# Editing a minibinder against NATD1

The target, protein NATD1 from Gamasina: MANVLRQLASCSLMTRSMTSAACSLPITHDRKEREFYIKIGEDKAVLQYEEIEPGLLNLLHTEVPSAFRGRGVGALLAKEAFDFVADHELKTRVSCTYLIAYLKKDAGRPYLKFVTNP

The starting design, a 92-residue minibinder: QNYYKKFKELSLEEKIKLLEDVFKENGYDVNDPKIKSLISDILKIISEMKGEIDIDELIKRLDKLFEEYEKKGLKHYMGPMDDIVELIQELQ

Here is the predicted structure of the unmutated complex.
Amino acid sequence: MANVLRQLASCSLMTRSMTSAACSLPITHDRKEREFYIKIGEDKAVLQYEEIEPGLLNLLHTEVPSAFRGRGVGALLAKEAFDFVADHELKTRVSCTYLIAYLKKDAGRPYLKFVTNP
Amino acid sequence: QNYYKKFKELSLEEKIKLLEDVFKENGYDVNDPKIKSLISDILKIISEMKGEIDIDELIKRLDKLFEEYEKKGLKHYMGPMDDIVELIQELQ
Repeated sequence: MANVLRQLASCSLMTRSMTSAACSLPITHDRKEREFYIKIGEDKAVLQYEEIEPGLLNLLHTEVPSAFRGRGVGALLAKEAFDFVADHELKTRVSCTYLIAYLKKDAGRPYLKFVTNP
Repeated sequence: QNYYKKFKELSLEEKIKLLEDVFKENGYDVNDPKIKSLISDILKIISEMKGEIDIDELIKRLDKLFEEYEKKGLKHYMGPMDDIVELIQELQ
């Protein structure tokens, strides 16, 4: 618990203080399981997606365990997933309610052009 | 406008407005009595923390509070909780 909180606090501060400097959180993209995740010990925060068809994803679900809450981990996962979409010239639907709210915020606005939901 | 003012130095009206904006941006109805009660409880927690707010302690207290509201039907509280912590960090 204490180690997880220290790592999250350090990354959160770097993200806010050094927005242009990348926070090097160990976000893993498991393409086989179609998820982005941060795992520290037994605690795992995850963003899951599906591939509807070649070039089109659906970002399904974001879950952050209580150990990681309050530290912006969901936004870090969102950024990583949307950067993946943008970098690979994909399109995506978004079904996850957290990610729908993310897209309405300033941080999410640059990604709207890749989103195909009605 | 009040970006250089500490959160604790804001008027009650200003504090409520900032928190309402957080909930609005996360898709909540700020006229919902449950949200109004939650905002009041958040303000109470912050007021009980003397001096500079210990962010780790704030997170601990807010997580417990949001869990209580989750039992009352609040859904998807990760967004507003993260945003409130960020707001307090920026304004102290």

The site centres on the target's R69–G70–R71 loop, with V64, Y98 and K105 also involved. The binder approaches mainly with helices 3 and 4, plus N26 on helix 1. All structures and binding effects here are computed, and none is measured.

Each mutant is compared with the working design, the best so far. Edits always refer to binder residues.

## I59Y

What does I59Y do on helix 3? It is expected to hurt badly. I59 packs against the target's G70 and R71, and with tyrosine no reliable binding pose emerges. The ring may fit poorly so close to the loop's backbone.

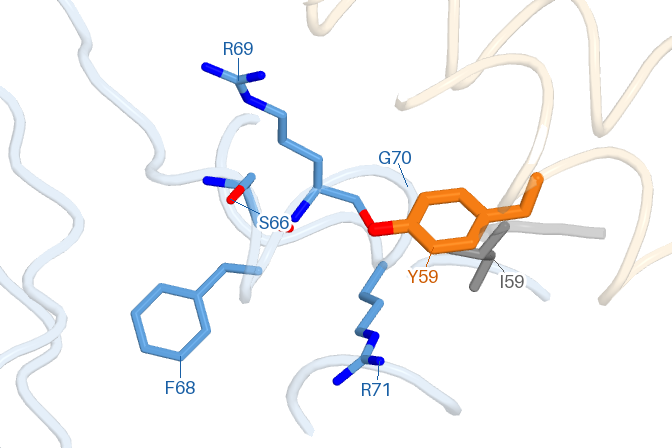
I59Y near target R69, G70 and R71, with the old side chain gray, the new one orange and target residues blue. Here and below, any dashes link polar atoms that lie close in one sampled model; the discussion ignores those that don't recur across predictions.

## V85Y

How does V85Y fare on helix 4? It too is expected to hurt greatly. V85 only grazes the target's G70, yet the mutant cannot be placed with confidence. A light contact may still leave little room for a ring.

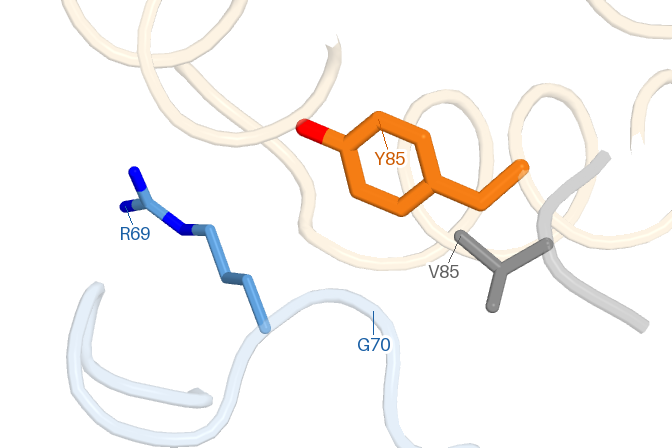
V85Y beside target R69 and G70.

## N26T

What follows from N26T on helix 1? The edit is expected to hurt. N26 hydrogen-bonds to the target's K105, and with threonine the pose becomes uncertain. Threonine can also accept a hydrogen bond, but perhaps lacks the reach.

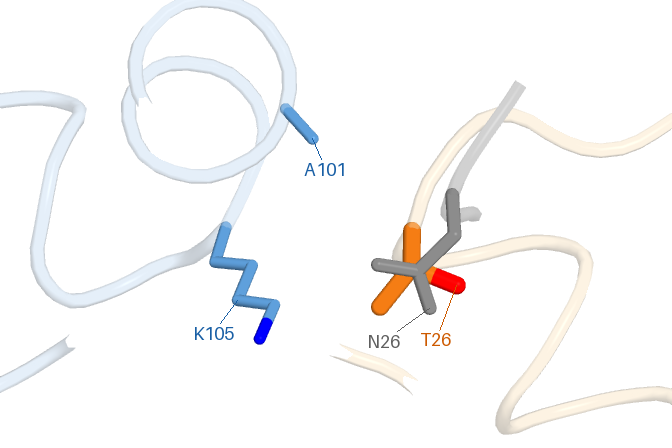
N26T with target A101 and K105.

## E25D+I59V+G79S

What happens with E25D+I59V+G79S? Together they are expected to hurt severely, and no dependable pose remains. Valine shortens the side chain resting on the target's G70 and R71, while E25 only brushes target A101 and K105, and G79 target Y98. Lost packing at 59 is plausible, but the edits cannot be separated.

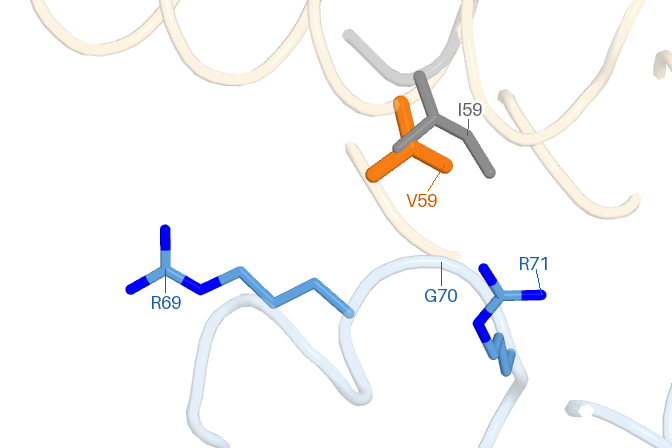
I59V next to target R69, G70 and R71.

## I59T

What about I59T alone? It is expected to hurt badly, leaving the binder's placement unresolved. Threonine keeps isoleucine's branching but is smaller and polar. Since tyrosine also fares poorly, the target's G70 and R71 seem to favor a particular nonpolar shape.

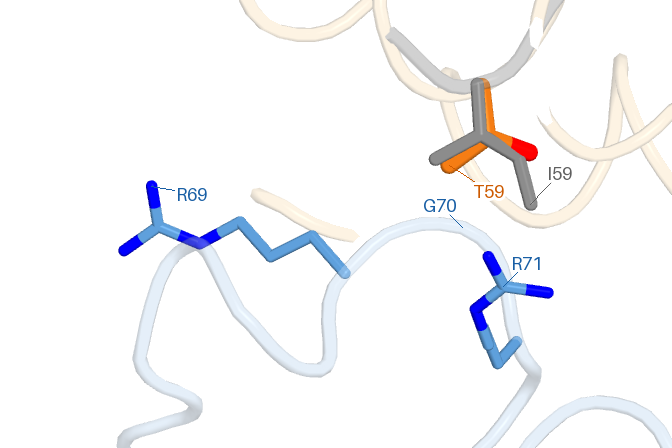
I59T laid onto the earlier design's pose, by target R69, G70 and R71.

## Y77H+M78Q+E86L

How does Y77H+M78Q+E86L compare? The combination is expected to help. Loop residue Y77 packs on and hydrogen-bonds to the target's R69, whereas H77 lies against target Y98. On helix 4, Q78 keeps methionine's packing on target V64 and Y98. E86 has no steady partner, but L86 reaches target L13 and R16.

Leucine's added nonpolar contact may contribute, though no edit is isolated here. All three enter the working design.

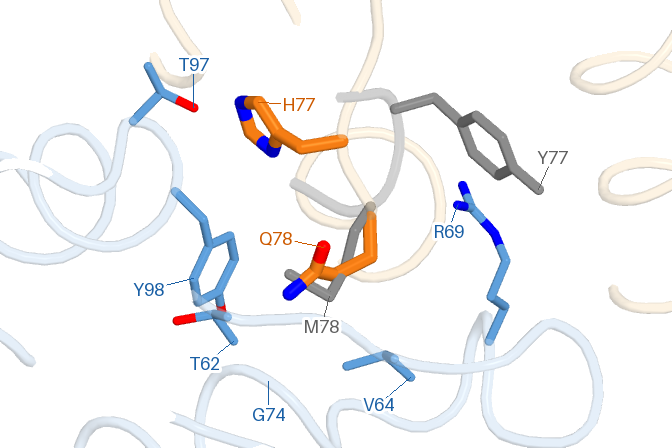
M78Q and Y77H among target V64, R69, T97 and Y98.

## N26E+V85A+Q89N

What comes of N26E+V85A+Q89N? The set is expected to hurt greatly, and the model settles on no trustworthy pose. Glutamate replaces a hydrogen-bond partner of the target's K105. The other edits shorten V85, now packed on target G70, and Q89, packed on target L13. Any charge attraction to K105 is evidently not enough, but the cause remains open.

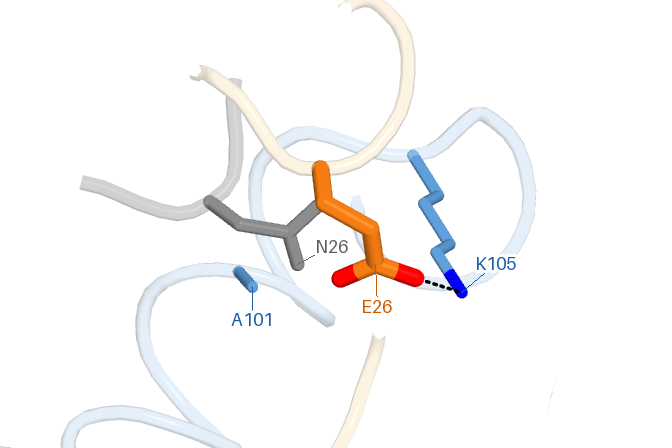
N26E facing target A101 and K105.

## I59Y in the updated design

How does I59Y behave in this background? Again it is expected to hurt badly. Isoleucine still sits on the target's G70 and R71, and tyrosine again leaves the pose in doubt, suggesting a local problem of fit.

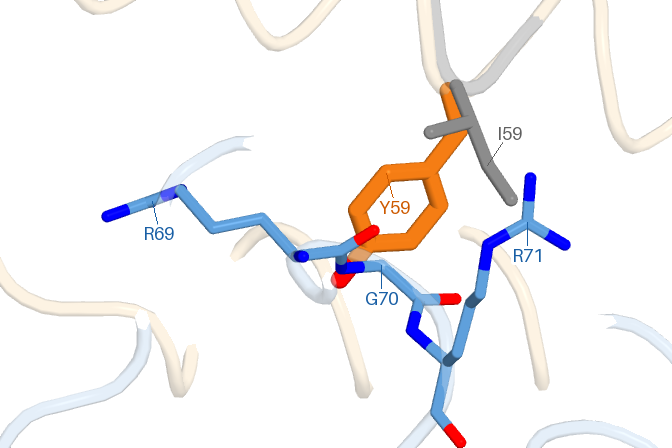
I59Y overlaid on the earlier design's pose, near target R69, G70 and R71.

## H76Y

What does H76Y do in the loop before helix 4? It is expected to help. H76 makes no lasting target contact, while Y76 packs on the target's R69. An aromatic face suits arginine's flat, charged tip and may replace the contact that Y77 once supplied. Y76 joins the working design.

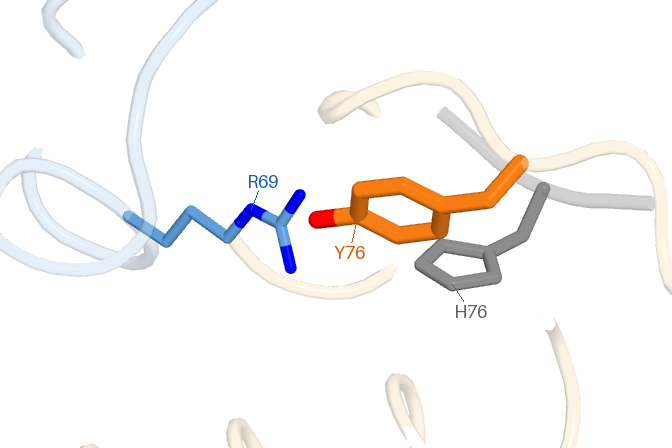
H76Y beside target R69.

## H77Y

And H77Y, which restores the original residue next door? It is expected to hurt severely. H77 now rests on the target's T97 and Y98, and the tyrosine mutant has no credible pose. The starting design accommodates Y77, so context appears to matter: with Y76 present, two tyrosines might compete for target R69.

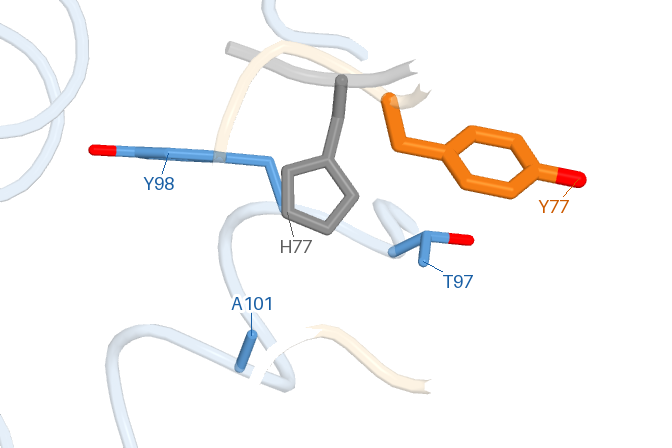
H77Y with target T97, Y98 and A101.

## I59M+D82R+D83E

What is the effect of I59M+D82R+D83E? The trio is expected to hurt greatly, with no reliable placement. D82 hydrogen-bonds to the backbone of the target's G70 and R71 and packs on G70 and G72. Its carboxylate suits backbone NH groups, a role that arginine cannot fill.

Glutamate also lengthens the side chain that forms D83's salt bridge with target K105, and methionine reshapes position 59. Any of these could be responsible.

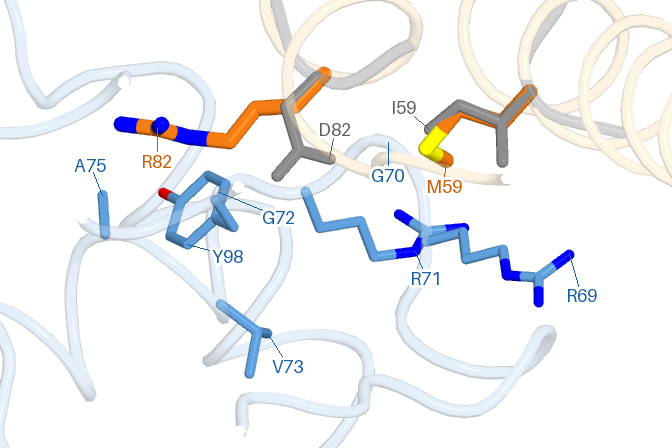
D82R and I59M placed on the earlier design's pose, around target R69, G70, R71 and G72.

## E25Q

How does E25Q fare on helix 1? This edit is expected to help. E25 only skims the target's A101 and K105, whereas Q25 packs on K105. The closer fit may explain the gain, although the contacts do not show why a neutral amide does better than an acid beside lysine. Q25 is carried forward.

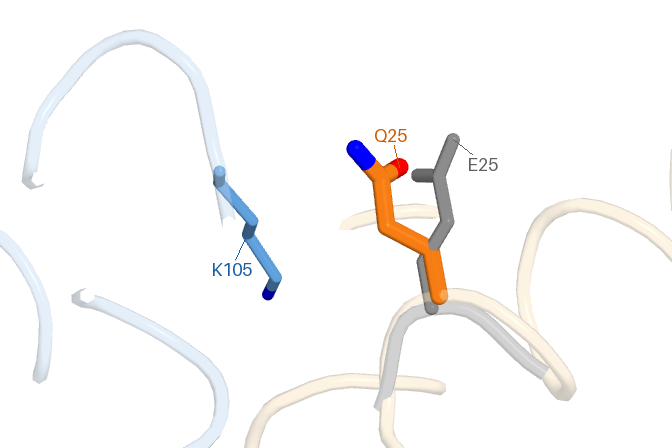
E25Q next to target K105.

## E70T

What does E70T change on helix 3? It is expected to make little difference. Binder E70 forms a salt bridge with the target's R69, and T70 has no steady contact. Binder E67 takes over the bridge, which probably offsets the loss. The working design keeps E70.

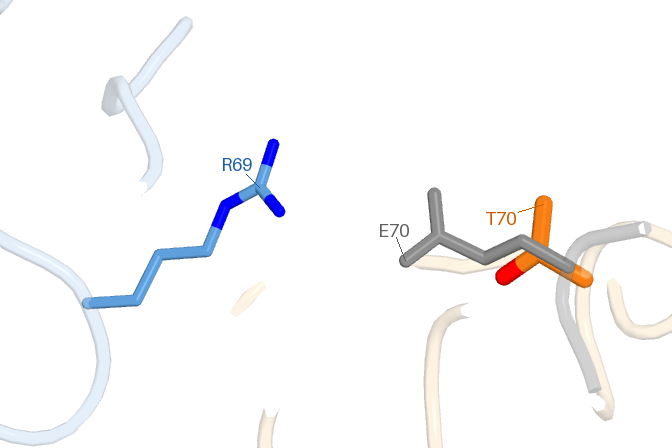
E70T near target R69.

## E67A+D82S+L86F

Where does E67A+D82S+L86F lead? It is expected to hurt badly, and the pose becomes unreliable. Serine removes D82's carboxylate from the target's G70–R71 backbone. Phenylalanine enlarges L86, now packed on target M14, and alanine trims E67, which has only glancing contact with target S66 and R69. D82 is a reasonable suspect, but is never changed alone.

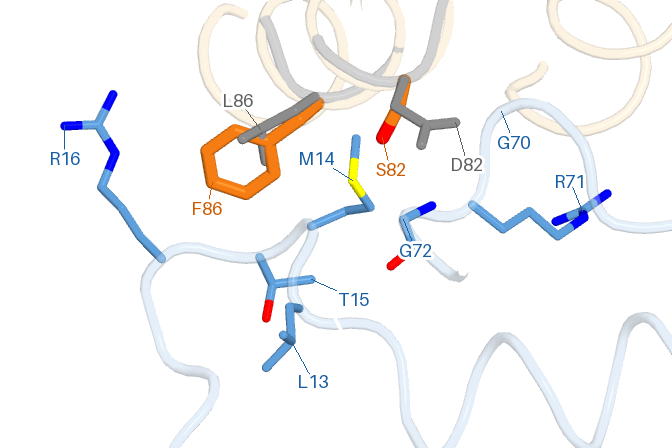
D82S and L86F superimposed on the earlier design's pose, with target M14, G70, R71 and G72.

## L86M

What about L86M by itself? It is expected to hurt. L86 packs on the target's M14, while M86 holds no steady contact. Both are hydrophobic, so leucine's branched, less flexible shape may be what maintains the packing.

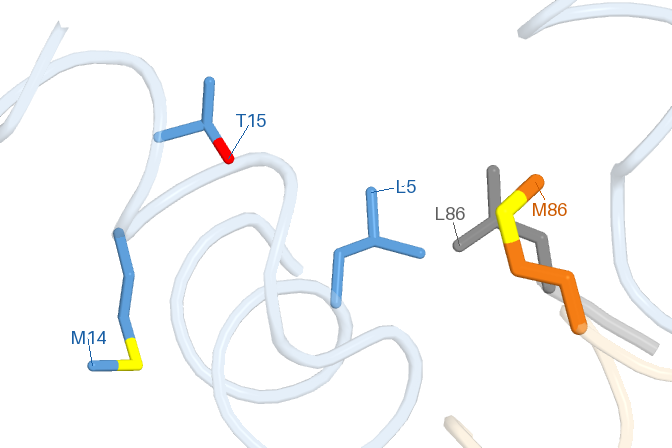
L86M near target L5, M14 and T15.

## I59Y+M81N+D83W

How does I59Y+M81N+D83W turn out? These edits are expected to hurt severely, and no convincing pose is found. Asparagine shortens M81, which lies on the target's R69 and G70, and tryptophan cannot form D83's salt bridge with target K105. Because I59Y alone causes a large drop, this says little about the other two.

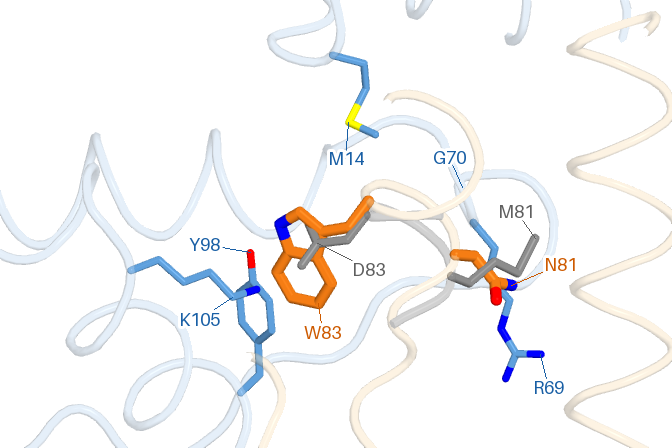
D83W and M81N laid onto the earlier design's pose, with target R69, G70, Y98 and K105.

## The final design

The best design carries E25Q+H76Y+Y77H+M78Q+E86L. It is predicted to bind far better than the start, with a confidently modelled interface.

Its sequence: QNYYKKFKELSLEEKIKLLEDVFKQNGYDVNDPKIKSLISDILKIISEMKGEIDIDELIKRLDKLFEEYEKKGLKYHQGPMDDIVLLIQELQ

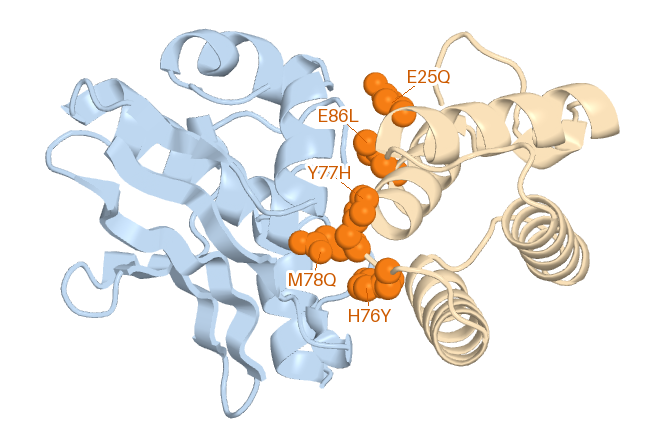
The final complex, with the target pale blue, the binder pale orange and side chains that differ from the start as orange spheres.

## What this target wants

At the target's R69–G72 loop, the predictions favor close nonpolar packing from binder I59, M81 and V85, with a short acid, D82, bonding to the backbone. Binder acids meet the arginines: D56 pairs with R71, and D63 and E70 with R69, though E70 appears replaceable. D63 also hydrogen-bonds to target S66. An aromatic at binder position 76 is favored, with tyrosine both packing on and hydrogen-bonding to R69 in the final model.

Around the target's K105, the predictions favor amides at binder positions 25 and 26, alongside the acid D83. Binder H77 and Q78 cover target T97, Y98 and V64, and leucine at 86 packs on target M14.

The single edits argue against tyrosine or threonine at 59, tyrosine at 85, threonine at 26, methionine at 86, and tyrosine at 77 once Y76 is present. Keeping M81, D82 and D83 also looks prudent, though that advice rests only on modelled contacts and combined edits.